# Fitting a minibinder to a pyridoxamine 5'-phosphate oxidase domain protein

A site that mixes exposed hydrophobic groups with charges poses a double problem: a binder must cover the nonpolar surface while leaving each charge either water or a partner. Here the target is a pyridoxamine 5'-phosphate oxidase N-terminal domain-containing protein from Actinomycetes, and the binder is a helical protein of 86 residues. All structures and binding effects described here are computed, not measured in a laboratory.

Target sequence: MASDGLTRLGDGKYLLVTTFKRDGTAVPTPVWIARDGEALYFWTVTDSGKVKRIRNNGRVQLAECDFGGKPLGDTFEGQARILDADGSDRARSLIQSKYGLVGRITMLGSRLRRGSEGTIGVEITVDAPA

Starting binder: SKKEERAIDIVADDFIPFAKEAKEEGKEQELLDFPKKFAVASEDLDDFKFYKRIVERAYEKDADDLIRRVKENFEELLKQWEKELQ

Predicted structure:
Amino acid sequence: MASDGLTRLGDGKYLLVTTFKRDGTAVPTPVWIARDGEALYFWTVTDSGKVKRIRNNGRVQLAECDFGGKPLGDTFEGQARILDADGSDRARSLIQSKYGLVGRITMLGSRLRRGSEGTIGVEITVDAPA
Amino acid sequence: SKKEERAIDIVADDFIPFAKEAKEEGKEQELLDFPKKFAVASEDLDDFKFYKRIVERAYEKDADDLIRRVKENFEELLKQWEKELQ
Repeated sequence: MASDGLTRLGDGKYLLVTTFKRDGTAVPTPVWIARDGEALYFWTVTDSGKVKRIRNNGRVQLAECDFGGKPLGDTFEGQARILDADGSDRARSLIQSKYGLVGRITMLGSRLRRGSEGTIGVEITVDAPA
Repeated sequence: SKKEERAIDIVADDFIPFAKEAKEEGKEQELLDFPKKFAVASEDLDDFKFYKRIVERAYEKDADDLIRRVKENFEELLKQWEKELQ
């Protein structure tokens, strides 16, 4: 059974994922998020700053947020990793299932504009509470 | 570009039946929320404008009142973003 923190983060409307530059600067970005068991998954542009930052440093901070990125609850620590093609397909499927019609439209539009390799999936595990 | 215009056209054709289905199922609010969901999915303003053009194209093809309302919500959200970006 997933923890209350994991459920809140993954089952809410949006997740604020904070990634870090090499100099430690925090960069918060809201994303669409889906939970599958004990992990969270998001999908994003392959050639984005958040992907570049995660490849350098997988530590992230996580909070449920509104569409503008305003935190709606507690901040949790986590680890993010960039998925391969199969993992990315799974992440896209999870997100599309959660977001229904808007998910299908958004992913079709993104695929037609950017190609299948223009977006990539990310897996997040939430650190245990201290 | 001609490729982007074709993509907009294809996706707009898919959007129209979704809007009709949403009306039949009483899920109009889900469509009215699309601009906010697209904003979160967008990497930048160009992405957001791309999704806005899809809704505009759908309205041009089918002047449906629900699609009009979605388009208006898009326009309002874009104005807010443009203010924030200066």

A helical stretch of the target presents Leu101, Val102, Ile105, Leu108 and Leu112 among the positive charges of Arg104, Arg113 and Arg114. Binder helices 1, 2 and 3 share this surface, while helix 2 also crosses the target's aromatic patch of Tyr14, Trp32 and Phe67. Each round makes substitutions in the best binder so far, called the parent, and is judged against it.

## Round 1: K3L/F50E

K3L/F50E is predicted to impair binding. In binder helix 3, Phe50 lies across target Gly109 and Arg113, whereas glutamate reaches only Arg113 and forms no salt bridge. In helix 1, Leu3 gives up the lysine's marginal contact with target Leu112. Losing the ring's cover over Gly109 is a plausible cost, although the substitutions are not separated. The starting design remains the parent.

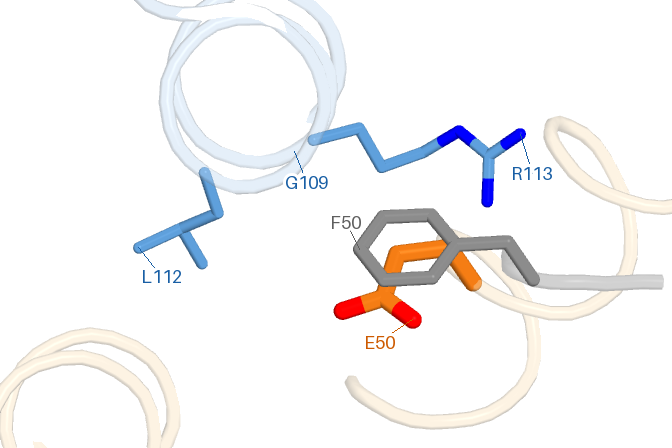
F50E beside target Gly109, Leu112 and Arg113, with the old side chain in gray, the new one in orange and target residues in blue. Dashes in these pictures mark polar contacts in a single prediction; the text goes by what most predictions agree on, which may be fewer bonds.

## Round 2: D47W

D47W is predicted to impair binding severely. Asp47, in binder helix 3, forms salt bridges with target Arg113 and Arg114. Tryptophan touches these arginines, along with target Val45 and Ser110, but cannot balance their charge. The wider contact apparently fails to replace the carboxylate, even though binder Asp46 now pairs with Arg113. The parent keeps Asp47.

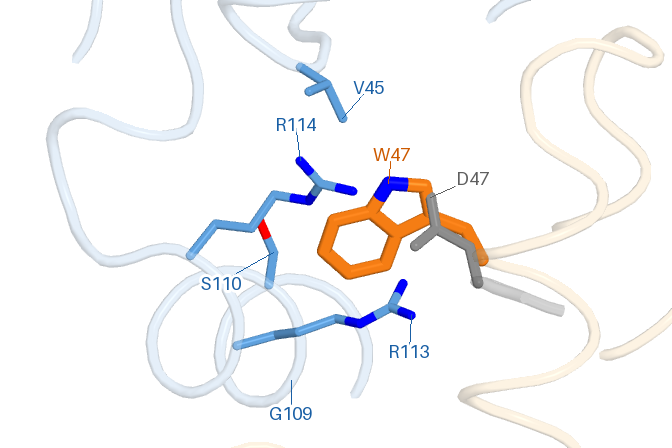
D47W among target Val45, Ser110, Arg113 and Arg114.

## Round 3: F34W/Y51Q

Together, F34W/Y51Q are predicted to impair binding greatly. Tyr51 in binder helix 3 rests against target Thr106 and hydrogen-bonds to its backbone, while the shorter glutamine scarcely reaches it. In helix 2, Trp34 trades target Leu101 for Ile105 and makes its own hydrogen bond to Thr106. The lost tyrosine, the added bulk or both could be responsible. Neither substitution is kept.

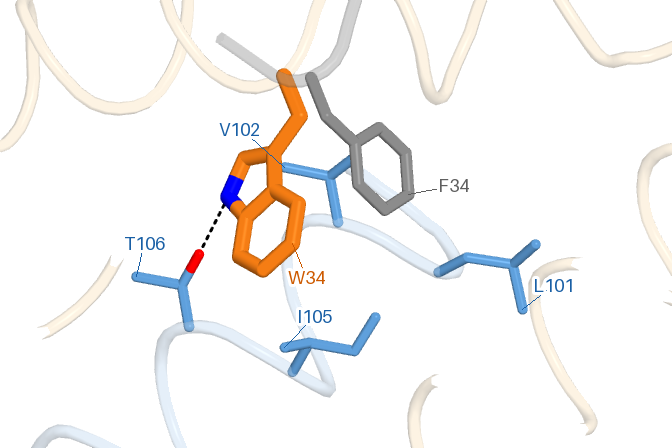
F34W with target Leu101, Val102, Ile105 and Thr106.

## Round 4: F18V/F34M

F18V/F34M is predicted to improve binding greatly. In binder helix 1, Val18 still meets target Leu101 and Ile105 but leaves Arg104, which now forms a salt bridge with binder Glu21. Flexible Met34 keeps target Val102 and shifts from Leu101 to Ile105, while binder Lys27 gains contact with Leu101. Slimmer hydrophobic side chains may let the helices settle more comfortably, though neither substitution can be credited alone. This variant becomes the parent.

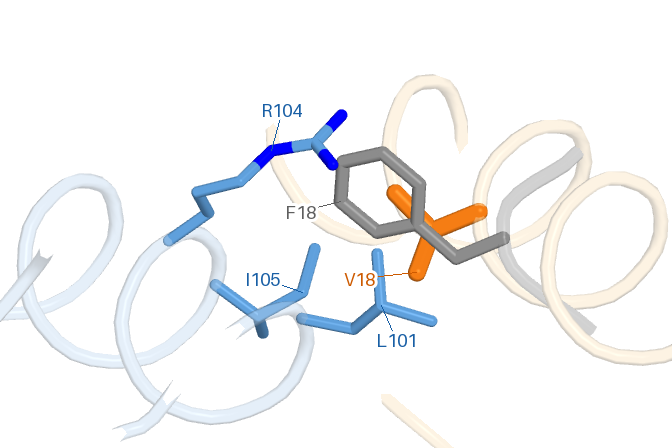
F18V next to target Leu101, Arg104 and Ile105.

## Round 5: A22W

A22W is predicted to impair binding sharply. Ala22, in binder helix 1, only grazes target Leu101, and tryptophan finds no lasting contact. Along the same helix, binder Ile10, Asp14 and Val18 lose their hold on target Leu112, Leu108 and Ile105, respectively. This suggests that the large ring disturbs how the helix sits. Alanine stays.

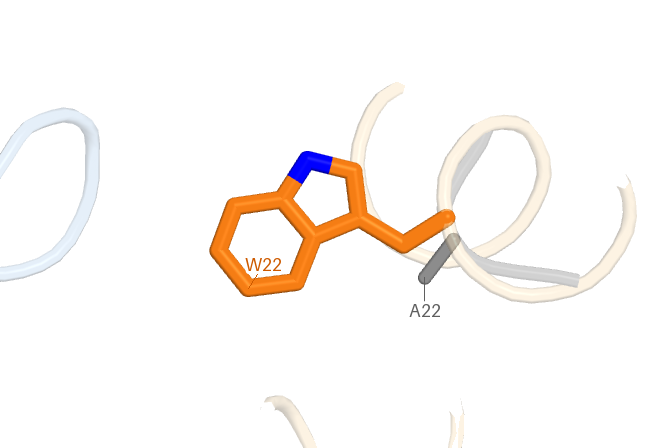
A22W, with the old binder laid onto the new pose and no target residue close enough to draw.

## Round 6: D33E

With D33E, predicted binding is essentially unchanged. Either acid at this position in binder helix 2 forms a salt bridge with target Lys13, whose flexible side chain probably accommodates the extra methylene group. The parent retains Asp33.

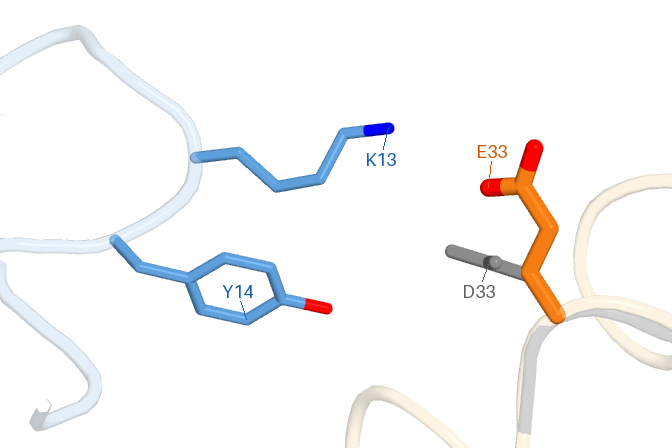
D33E near target Lys13 and Tyr14.

## Round 7: E4Q/D47Y

The pair E4Q/D47Y is predicted to impair binding by a wide margin. Position 4 of binder helix 1 only brushes target Arg113, before and after. Tyr47 hydrogen-bonds to target Ser110 and lies against Arg113 and Arg114, but the salt bridges are gone. The resemblance to round 2 points to the loss of Asp47, although removing the charge of Glu4 may contribute. Both substitutions are dropped.

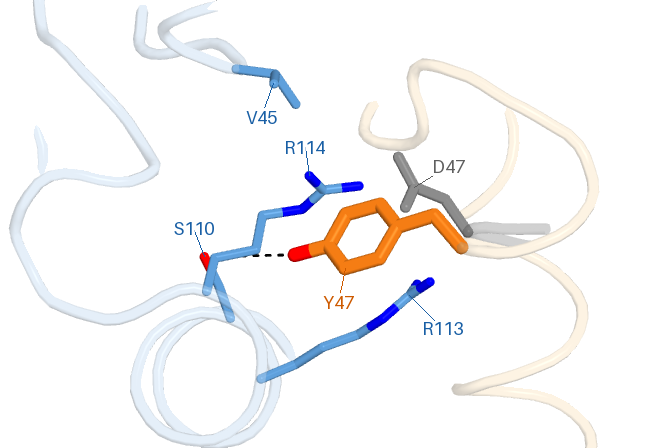
D47Y with target Val45, Ser110, Arg113 and Arg114.

## Round 8: F38I

F38I is predicted to improve binding. In binder helix 2, Phe38 touches target Val102 and Thr106, whereas isoleucine keeps only Thr106. Binder Tyr51 gains contact with target Gly109, but binder Met34, Lys37 and Ala41 lose some packing. A smaller side chain may ease the approach of helix 3, yet the contacts alone do not explain the gain. Ile38 joins Val18 and Met34 in the new parent.

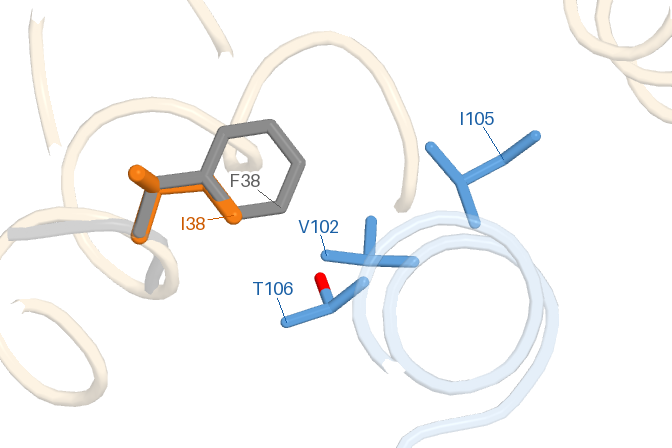
F38I beside target Val102, Ile105 and Thr106.

## Round 9: D46E

D46E is predicted to leave binding about the same. Unlike its neighbor Asp47, this residue of binder helix 3 makes only glancing contact with target Arg113, and the longer acid does no more. The parent is unchanged.

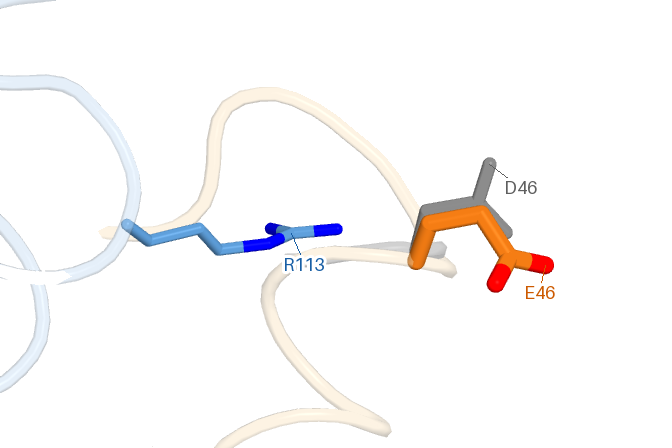
D46E and target Arg113.

## Round 10: V40L/D46W

Combining V40L/D46W is predicted to impair binding strongly. Val40, in binder helix 2, nestles among target Tyr14, Pro30, Val31, Trp32 and Phe67. Leucine loses Trp32, and the salt bridge from binder Asp33 to target Lys13 also disappears. Trp46, like the aspartate, hardly engages target Arg113. A hollow sized for valine is a reasonable inference, but a cost from tryptophan cannot be excluded. Neither is carried forward.

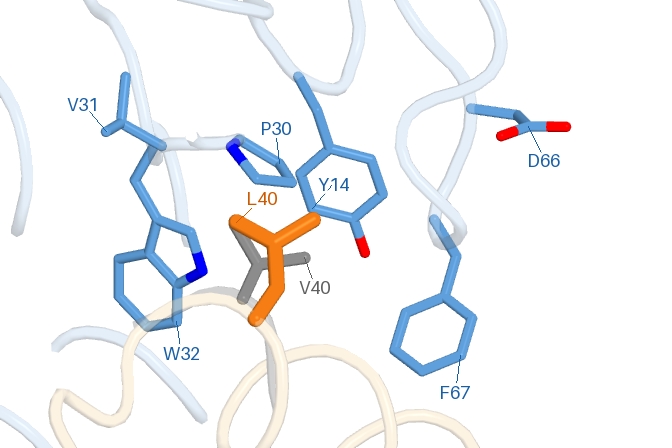
V40L among target Tyr14, Pro30, Val31, Trp32 and Phe67.

## Round 11: D14K

The charge reversal D14K has little predicted effect on binding. Aspartate and lysine both lean against target Leu108 from binder helix 1. Neither forms a salt bridge with the target, which may be why the sign of the charge matters little. Asp14 is retained.

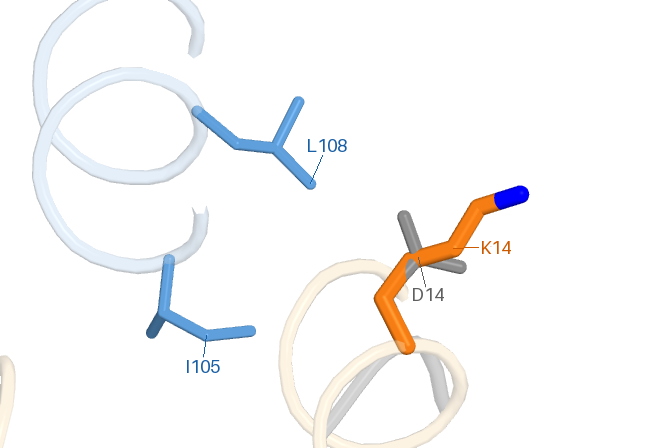
D14K near target Ile105 and Leu108.

## Round 12: K37I/A39R

Predicted binding holds steady with K37I/A39R, both in binder helix 2. Ile37 exchanges target Tyr14 for Lys13 but keeps Trp32 and Val102, including the backbone hydrogen bond to Trp32. Arg39 just reaches target Phe67, where alanine had no regular contact. Binder Asp33 loses its salt bridge while Met34 regains target Ile105, so gains and losses may cancel. The parent stands.

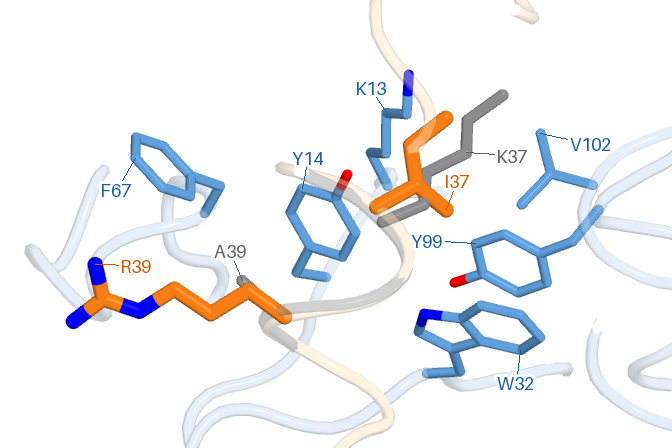
K37I/A39R with target Lys13, Tyr14, Trp32, Phe67 and Val102.

## Round 13: K37G/I38F

K37G/I38F is predicted to impair binding. Binder Gly37 preserves the backbone hydrogen bond to target Trp32 but has no side chain to lay against Tyr14, Trp32 and Val102, and glycine generally destabilizes helices. Phe38 regains target Val102. However, I38F reverses the favorable substitution of round 8 and might explain the decline by itself. The parent keeps Lys37 and Ile38.

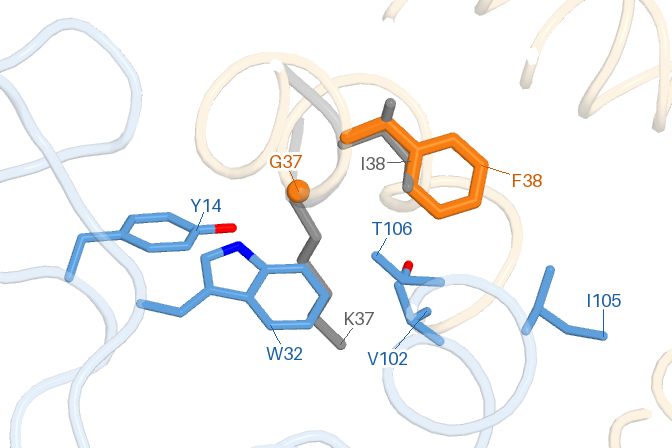
K37G/I38F with target Tyr14, Trp32, Val102 and Thr106.

## Round 14: F15Y/L31M

F15Y/L31M is predicted to make no appreciable difference to binding. Tyr15 in binder helix 1 still meets target Ile105, and Met31 in helix 2 still meets target Leu101. These conservative replacements seem to do the same work as the originals, although binder Val11 slips away from Ile105. Neither is adopted.

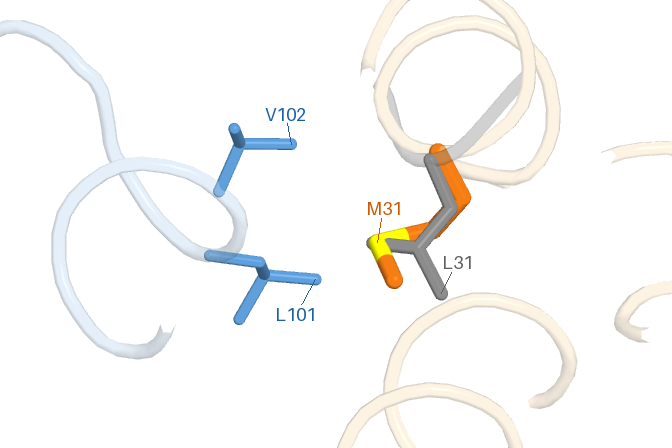
L31M beside target Leu101 and Val102.

## Round 15: L77F

After L77F, predicted binding is much as before. From binder helix 4, either side chain contacts target Phe67, so an aromatic partner appears to offer no advantage over an aliphatic one. The salt bridge between binder Asp33 and target Lys13 is lost without an evident penalty. Leu77 stays.

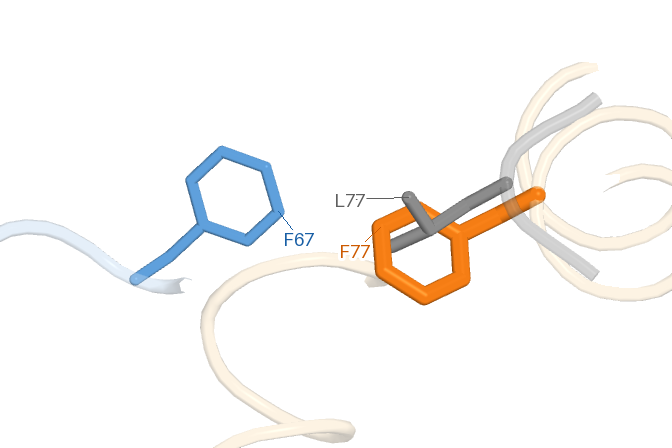
L77F and target Phe67.

## Round 16: A7Y/V18I

A7Y/V18I, in binder helix 1, is predicted neither to improve nor to impair binding. Tyr7 keeps alanine's contact with target Leu112, adds a hydrogen bond to its backbone and reaches Arg113. Ile18 adds target Arg104 to Leu101 and Ile105. The extra contacts bring no clear benefit, perhaps because ordering and desolvating the side chains offsets them. The parent is retained.

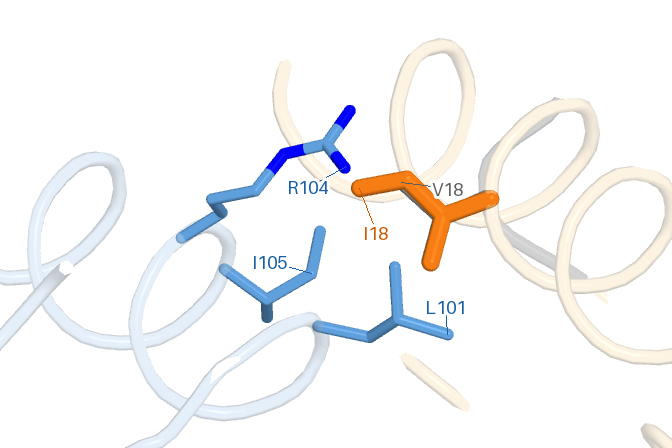
V18I with target Leu101, Arg104 and Ile105.

## Round 17: V18I

On its own, V18I leaves predicted binding about level. Binder Ile18 again extends to target Arg104 while keeping Leu101 and Ile105, and binder Tyr51 gains contact with Ile105. Position 18 thus appears to accept either branched residue, which suggests that A7Y was also roughly neutral. Val18 stays.

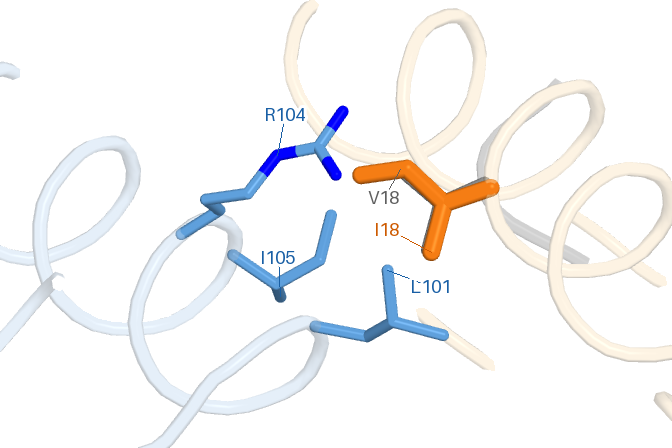
V18I beside target Leu101, Arg104 and Ile105.

## What the target asks of a binder

The best design is the parent from round 8, F18V/F34M/F38I, which is predicted to bind far better than the starting design.

Final binder: SKKEERAIDIVADDFIPVAKEAKEEGKEQELLDMPKKIAVASEDLDDFKFYKRIVERAYEKDADDLIRRVKENFEELLKQWEKELQ

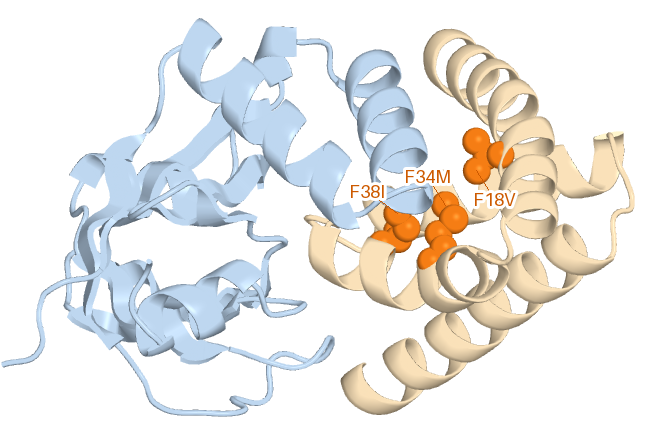
The final complex, with the target in pale blue, the binder in pale orange and the side chains of F18V/F34M/F38I as orange spheres.

Against the target's helical surface from Leu101 to Thr106, the predictions favor moderately sized hydrophobic side chains: valine or isoleucine at binder position 18, combined with methionine at 34 and isoleucine at 38. At the aromatic patch, they favor keeping compact Val40 on the binder, with lysine or isoleucine at 37 lying along target Trp32.

In binder helix 3, the clearest preference is for the negative charge of Asp47 opposite target Arg113 and Arg114. Binder Phe50 and Tyr51 also appear worth preserving, the former to cover target Gly109 and the latter to hydrogen-bond to the target backbone. Their evidence, like that for positions 37 and 40, comes from paired substitutions.

The predictions disfavor an aromatic ring in place of Asp47 and tryptophan at position 22, while the substitutions tried at binder positions 7, 14, 15, 31, 33 and 77 make little difference. Overall, they favor matching size and charge to each part of the site over simply adding contacts.